# Side-chain substitutions in a nanobody designed against Burkholderia (d)CMP kinase

Target, Burkholderia (d)CMP kinase (possibly a single domain): MKVCIVGPSGAGKSTIAMQLARRFNVATHEFDHVYWDMTGAEFVKNSDESMAQAIGNILEQDSWFVEGAYDKRMYPLLVECSLILRVEVSFSVRAVG

Starting nanobody: QVQLQESGGGLVQAGGSLRLSCAASGSTSSIDIYGWYRQAPGKEREFVAGILSSGSTIYADSVKGRFTISRDNDTVYLQMNSLKPEDTAVYYCAAIIIDVGGGGTVYDYWGQGTQVTVSS

Modelled complex:
Amino acid sequence: MKVCIVGPSGAGKSTIAMQLARRFNVATHEFDHVYWDMTGAEFVKNSDESMAQAIGNILEQDSWFVEGAYDKRMYPLLVECSLILRVEVSFSVRAVG
Amino acid sequence: QVQLQESGGGLVQAGGSLRLSCAASGSTSSIDIYGWYRQAPGKEREFVAGILSSGSTIYADSVKGRFTISRDNDTVYLQMNSLKPEDTAVYYCAAIIIDVGGGGTVYDYWGQGTQVTVSS
């Protein structure tokens, strides 16, 4: 089971990812951790090689959940997903309905 | 809006096989994931197997290679082979609906459960 959860910041991606991970005991991955080295005092963009390695490590697993902003760098993960969840900041759609 | 009814539980000897069924009714087109869970006496409910509407599957490590989840329309099956006494539990069918609007919400619907007892 391979799930990608995409949407803008604050849309509920991490909440959905966590709720699904608990139900299935599957590792969740934040794409920001693939893109940024967050181990230091300042976030530094990972090299293209480091990003490819991190994506490759995720793809080697039988099951995974990945959440992040919709970004073409996620494409290798998106093409392997069995389910793509697009999470929206939803109030404007609800107000019309 | 979703109702689930399990069947096929019973008593079986260790090493035996059993097939559980789960019939879904109601708003079944909205279901994103079906699952099987189990709860042994004195333990928390644990995940067993899941299937996406697309047919992609996932298994708990304790049942990999022995259990197979499958789906035919609104009926989900759990084929349980090489059963062990530790598989003794009430087995629950679950339906998971993911609402991606409004900050994201995950809804669970549960069956009443079916008893599986594996004797040594």

The target site comprises a helical face (I16, Q19, L20, R23, F24), strand residues (including M1, K2, L83 and L85 to V87) and adjoining loops (including N25, V26, S82 and E88). Numbering is sequential along each chain, not by an antibody scheme. All structures, and all gains, losses and neutral effects, are computed rather than measured. Every substitution is in the binder, and each mutant is compared with the baseline, the best design up to that point.

(1) What V100T does to predicted binding is leave it about as is. Like valine, this CDR3 threonine lies against target L85, R86 and V87 and pairs its backbone with E88. It adds a hydrogen bond to the R86 backbone, perhaps offset by the cost of burying a hydroxyl. The baseline stays.

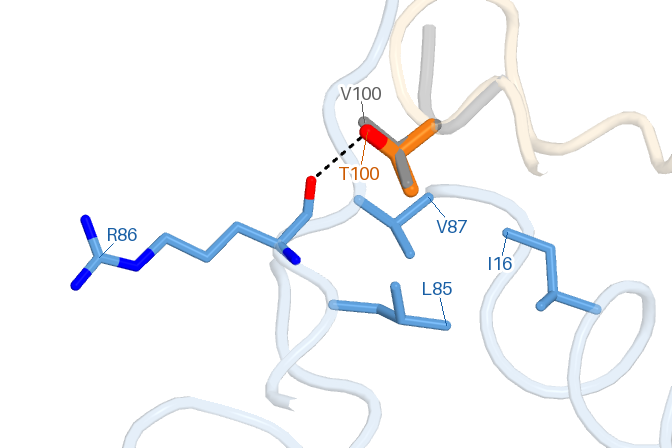
V100T near target L85, R86 and V87, with the old side chain gray, the new one orange and target residues blue. Only one of the repeated predictions is pictured each time, with dashes for its possible hydrogen bonds; the text goes by what most predictions agree on, which may be fewer bonds.

(2) Per the model, S56D with I58K in CDR2 probably enhances recognition of the target. D56 keeps serine's hydrogen bond to target S82 and adds bonds to the M1 and K2 backbone. K58 gives up isoleucine's contact with target F24 but still lies along M1 and V26, and bonds to the N25 backbone. Either residue's new polar contacts could explain the gain. The pair becomes the baseline.

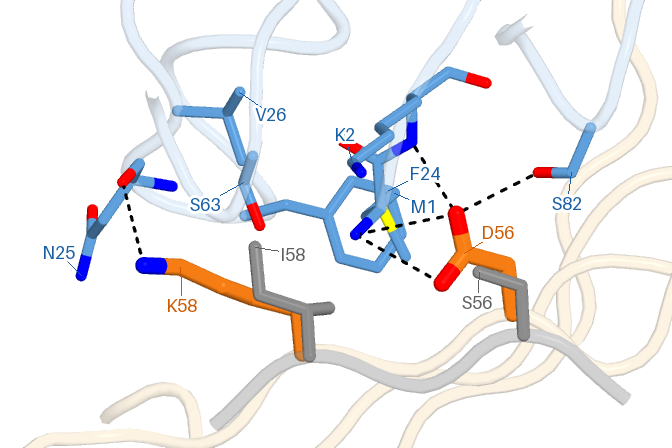
S56D and I58K with target M1, K2, N25, V26 and S82.

(3) In the D32N/D108R mutant, the binder's predicted hold on the target is far weaker, and no reliable complex emerges. D32 in CDR1 has no steady contact, whereas D108 in CDR3 forms a salt bridge with target R23. Facing that arginine with another is the likelier cause, though neither substitution is tested alone.

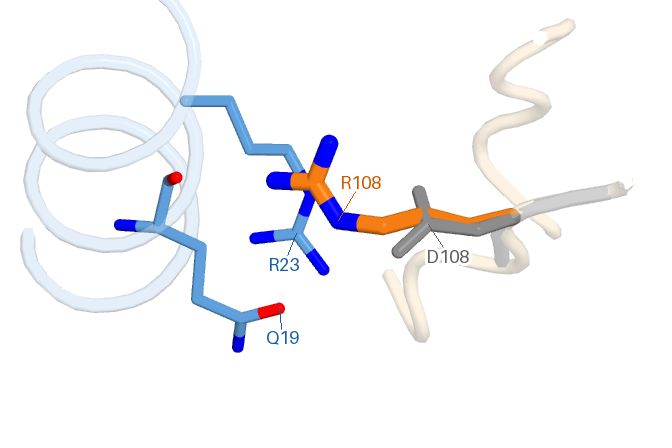
D108R laid onto the baseline pose, near target Q19 and R23.

(4) What G104M with T105Y does to predicted binding is weaken it. In CDR3, methionine reaches target I16 and V87, which glycine did not engage closely, while tyrosine, like threonine, only grazes Q19. Binder V100 loses its backbone bond to target E88, suggesting that the added bulk displaces the loop. Both are dropped.

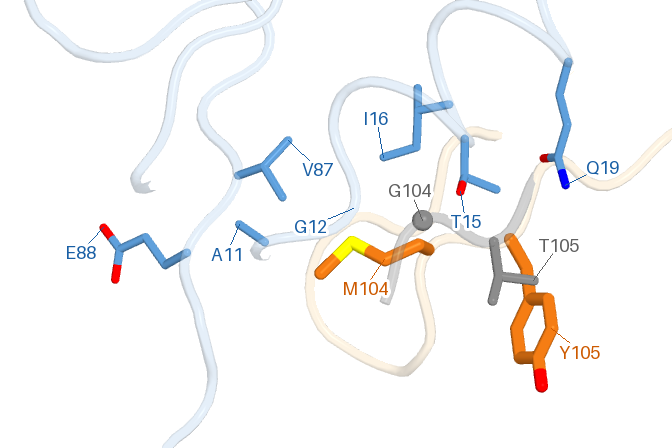
G104M and T105Y with target I16, Q19, V87 and E88.

(5) Per the model, T105A probably leaves recognition of the target intact. Threonine only brushes target Q19, and alanine only brushes I16 and Q19, so the hydroxyl appears to contribute little. The baseline keeps T105.

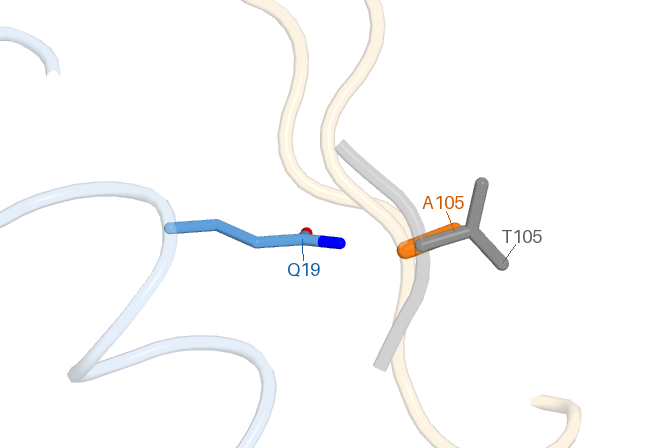
T105A beside target Q19.

(6) In the V100T/G101R mutant, the binder's modelled hold on the target is stronger. T100 again bonds to the target R86 backbone, and binder G103 gains a backbone bond with target E88. R101, like the glycine before it, hardly contacts E88, so a salt bridge does not explain the gain. V100T alone was neutral on the starting design, which suggests that R101 or the combination helps, perhaps by reshaping the loop. Both are carried forward.

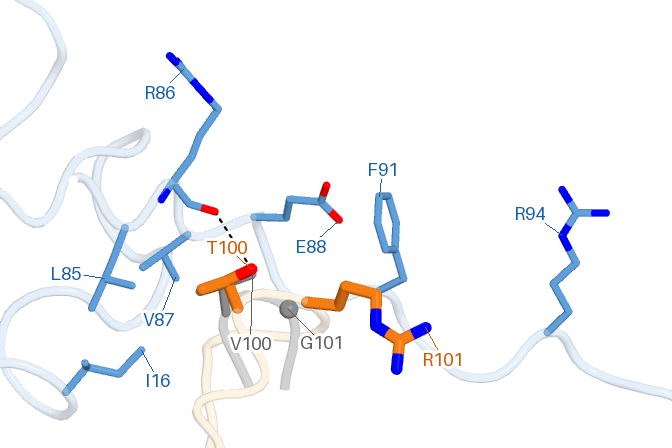
V100T and G101R with target L85, R86, V87 and E88.

(7) What T57S with D108Q does to predicted binding is weaken it. Position 57 in CDR2 keeps its backbone pairing with target M1, while Q108 reduces the salt bridge with target R23 to a hydrogen bond. The lost charge is a plausible cause, but binder S54 also loses contact with target S82. Neither substitution is kept.

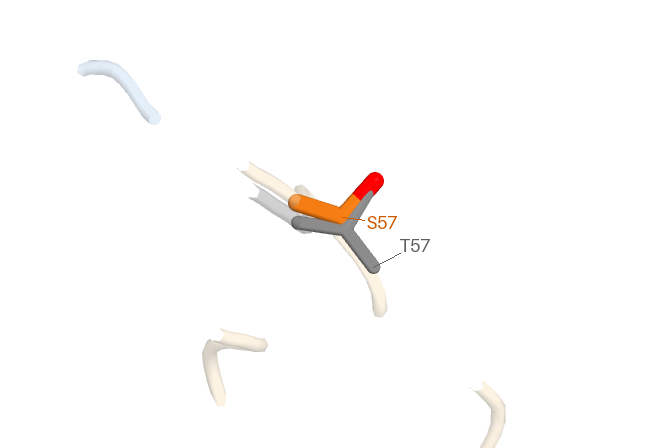
T57S, with no target residue close enough to be drawn.

(8) Per the model, T100F probably impairs recognition of the target severely. Phenylalanine still rests on target L85, R86 and V87, but the hydrogen bond to R86 disappears, as does the bond from binder G103 to target E88. Because valine manages without a hydroxyl here, the ring's size is probably much of the problem.

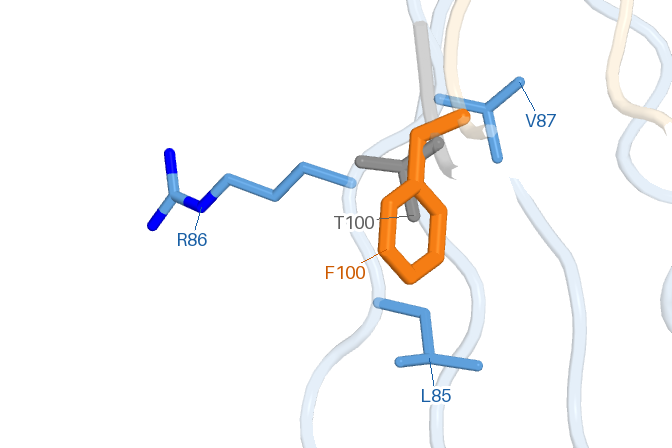
T100F against target L85, R86 and V87.

(9) In the D56I/G103E mutant, the binder's predicted hold on the target is far weaker, with no dependable pose. Isoleucine cannot make the side-chain hydrogen bonds of D56 to target M1, K2 and S82. Glutamate adds bulk and negative charge where glycine pairs with the backbone of target E88, itself acidic. Either change could be responsible.

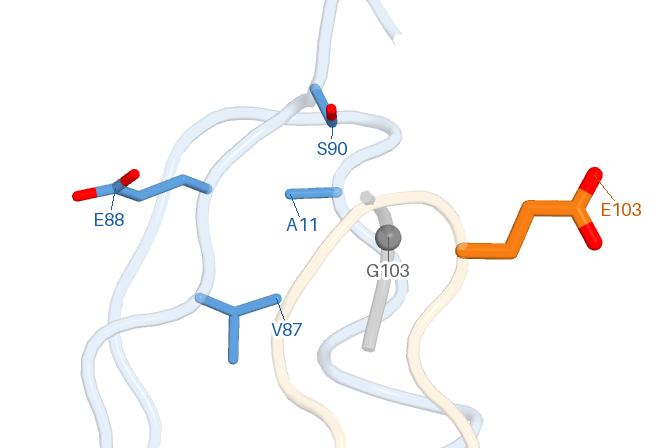
G103E near target V87, E88 and S90.

(10) What V106E does to predicted binding is weaken it sharply, and the model cannot place the binder with confidence. This CDR3 valine sits against target Q19, L20 and R23. Despite the nearby arginine, a carboxylate is probably costly to bury beside L20.

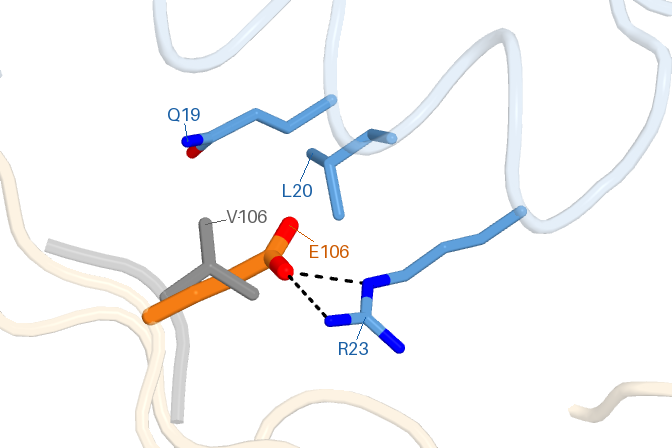
V106E with target Q19, L20 and R23.

(11) Per the model, I98L probably impairs recognition of the target. In CDR3, leucine keeps isoleucine's contacts with target L20 and L85 and also reaches I16. The contacts do not explain the loss, although isoleucine's branching near the backbone may suit the loop better. I98 stays.

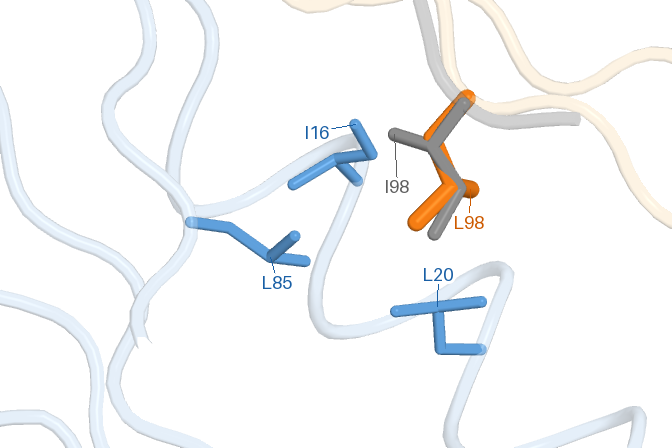
I98L among target I16, L20 and L85.

(12) In the D56V mutant, the binder's computed hold on the target is far weaker. Valine still touches target S82 but makes none of aspartate's hydrogen bonds to M1, K2 and S82. Binder L52 and S54 also lose contact with target L83 and S82, respectively. This single substitution suggests that the polar bonds of D56 anchor CDR2.

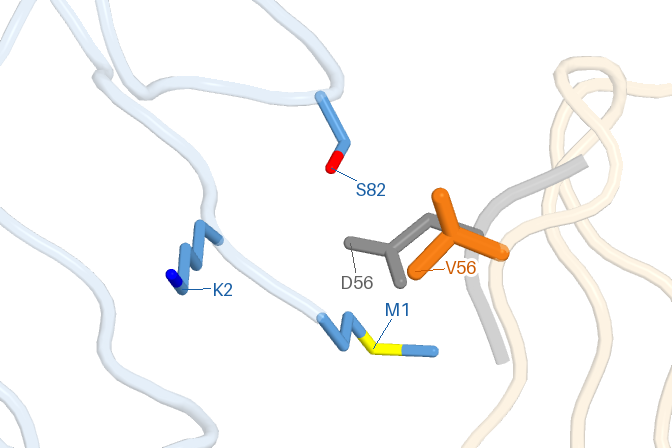
D56V with target M1, K2 and S82.

(13) What I33A does to predicted binding is strengthen it. Alanine in CDR1 still contacts target F24, as isoleucine did, and the binder's framework F47 now reaches target N25. The smaller side chain may let the binder settle more comfortably around F24. This mutant becomes the baseline.

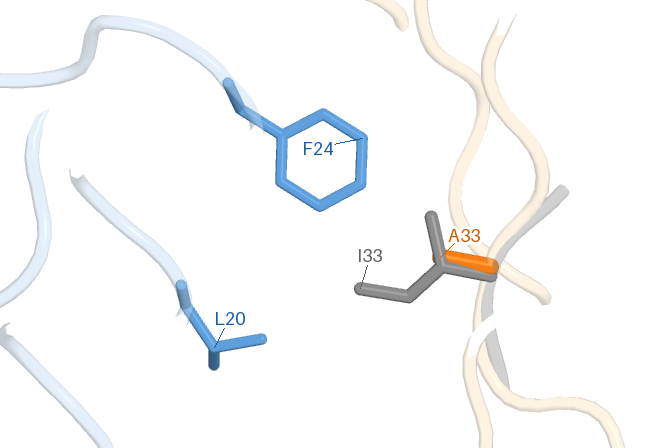
I33A near target L20 and F24.

(14) Per the model, G50M with S54R in CDR2 probably impairs recognition of the target severely. Methionine presses on target M1 and F24, which glycine only skims. R54 bonds to the backbone of target S82 but loses serine's close packing there. Binder T57 also loses its backbone pairing with target M1, suggesting that one or both larger residues push CDR2 out of place.

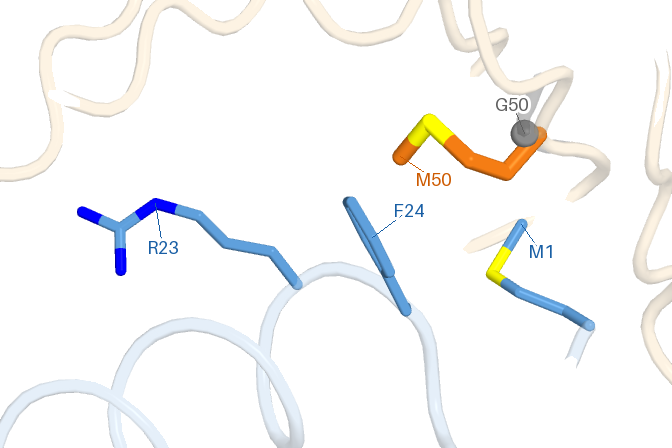
G50M with target M1, R23 and F24.

(15) In the L52F/I96V mutant, the binder's predicted hold on the target is weaker. F52 in CDR2 adds target V3 and F24 to leucine's contacts with M1 and L83, while the shorter V96 in CDR3 still meets target R23 and F24. The contacts give no clear reason for the decline, and both substitutions are dropped.

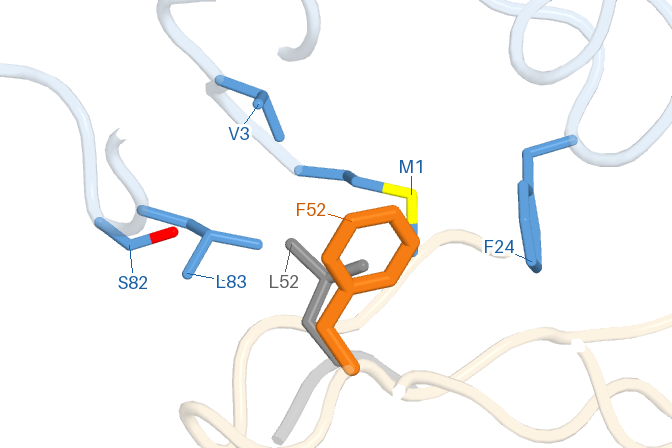
L52F with target M1, V3, F24 and L83.

(16) What Y34F with G50R does to predicted binding is weaken it greatly, leaving no credible pose. Y34 in CDR1 only grazes target F24, and G50 lies just off M1 and F24. A long, charged side chain probably fits poorly against these nonpolar residues, although loss of the tyrosine hydroxyl may also contribute.

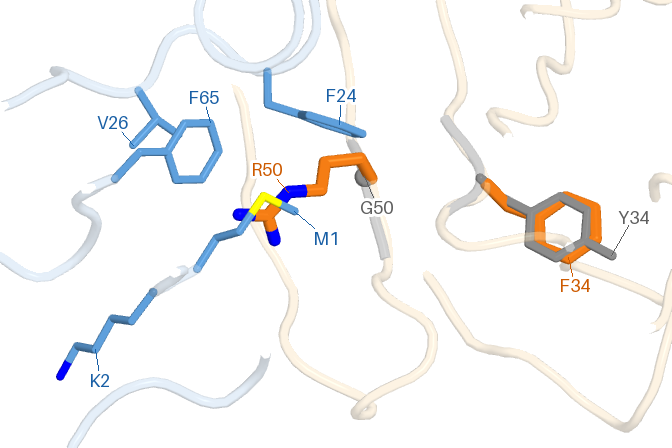
G50R and Y34F laid onto the baseline pose, near target M1, F24 and V26.

The best design is mutant 13, which carries I33A, S56D, I58K, V100T and G101R. It is predicted to bind far better than the starting nanobody, and its interface is modelled with confidence.

Final nanobody: QVQLQESGGGLVQAGGSLRLSCAASGSTSSIDAYGWYRQAPGKEREFVAGILSSGDTKYADSVKGRFTISRDNDTVYLQMNSLKPEDTAVYYCAAIIIDTRGGGTVYDYWGQGTQVTVSS

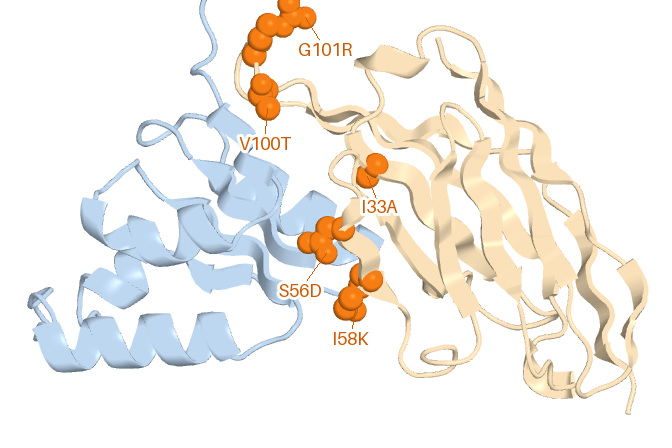
The final complex, with the target pale blue, the binder pale orange and side chains that differ from the start as orange spheres.

The predictions favor a compact nonpolar center with polar anchors at its edges. Target F24 is best surrounded by a small residue at binder position 33, together with F47 and I96. Binder I98 covers target I16, L20 and L85, with nonpolar V106 against the helix. At one edge, the favored CDR2 has D56 bonding to target K2 and S82, the T57 backbone pairing with M1, and K58 reaching the backbone of F24 and N25. At the other, CDR3 pairs with the backbone of target E88 through G103 and a small branched residue at 100, best as threonine alongside R101. Target R23 appears to prefer an acidic partner at binder position 108.

The predictions disfavor valine at binder position 56, an aromatic ring at 100, glutamate at 106 and even leucine at 98. On evidence from paired substitutions only, they also argue against enlarging G50, G103 or G104, or removing the negative charge at 108. Extra contacts alone do not reliably improve predicted binding, particularly when backbone hydrogen bonds to the target are lost in exchange.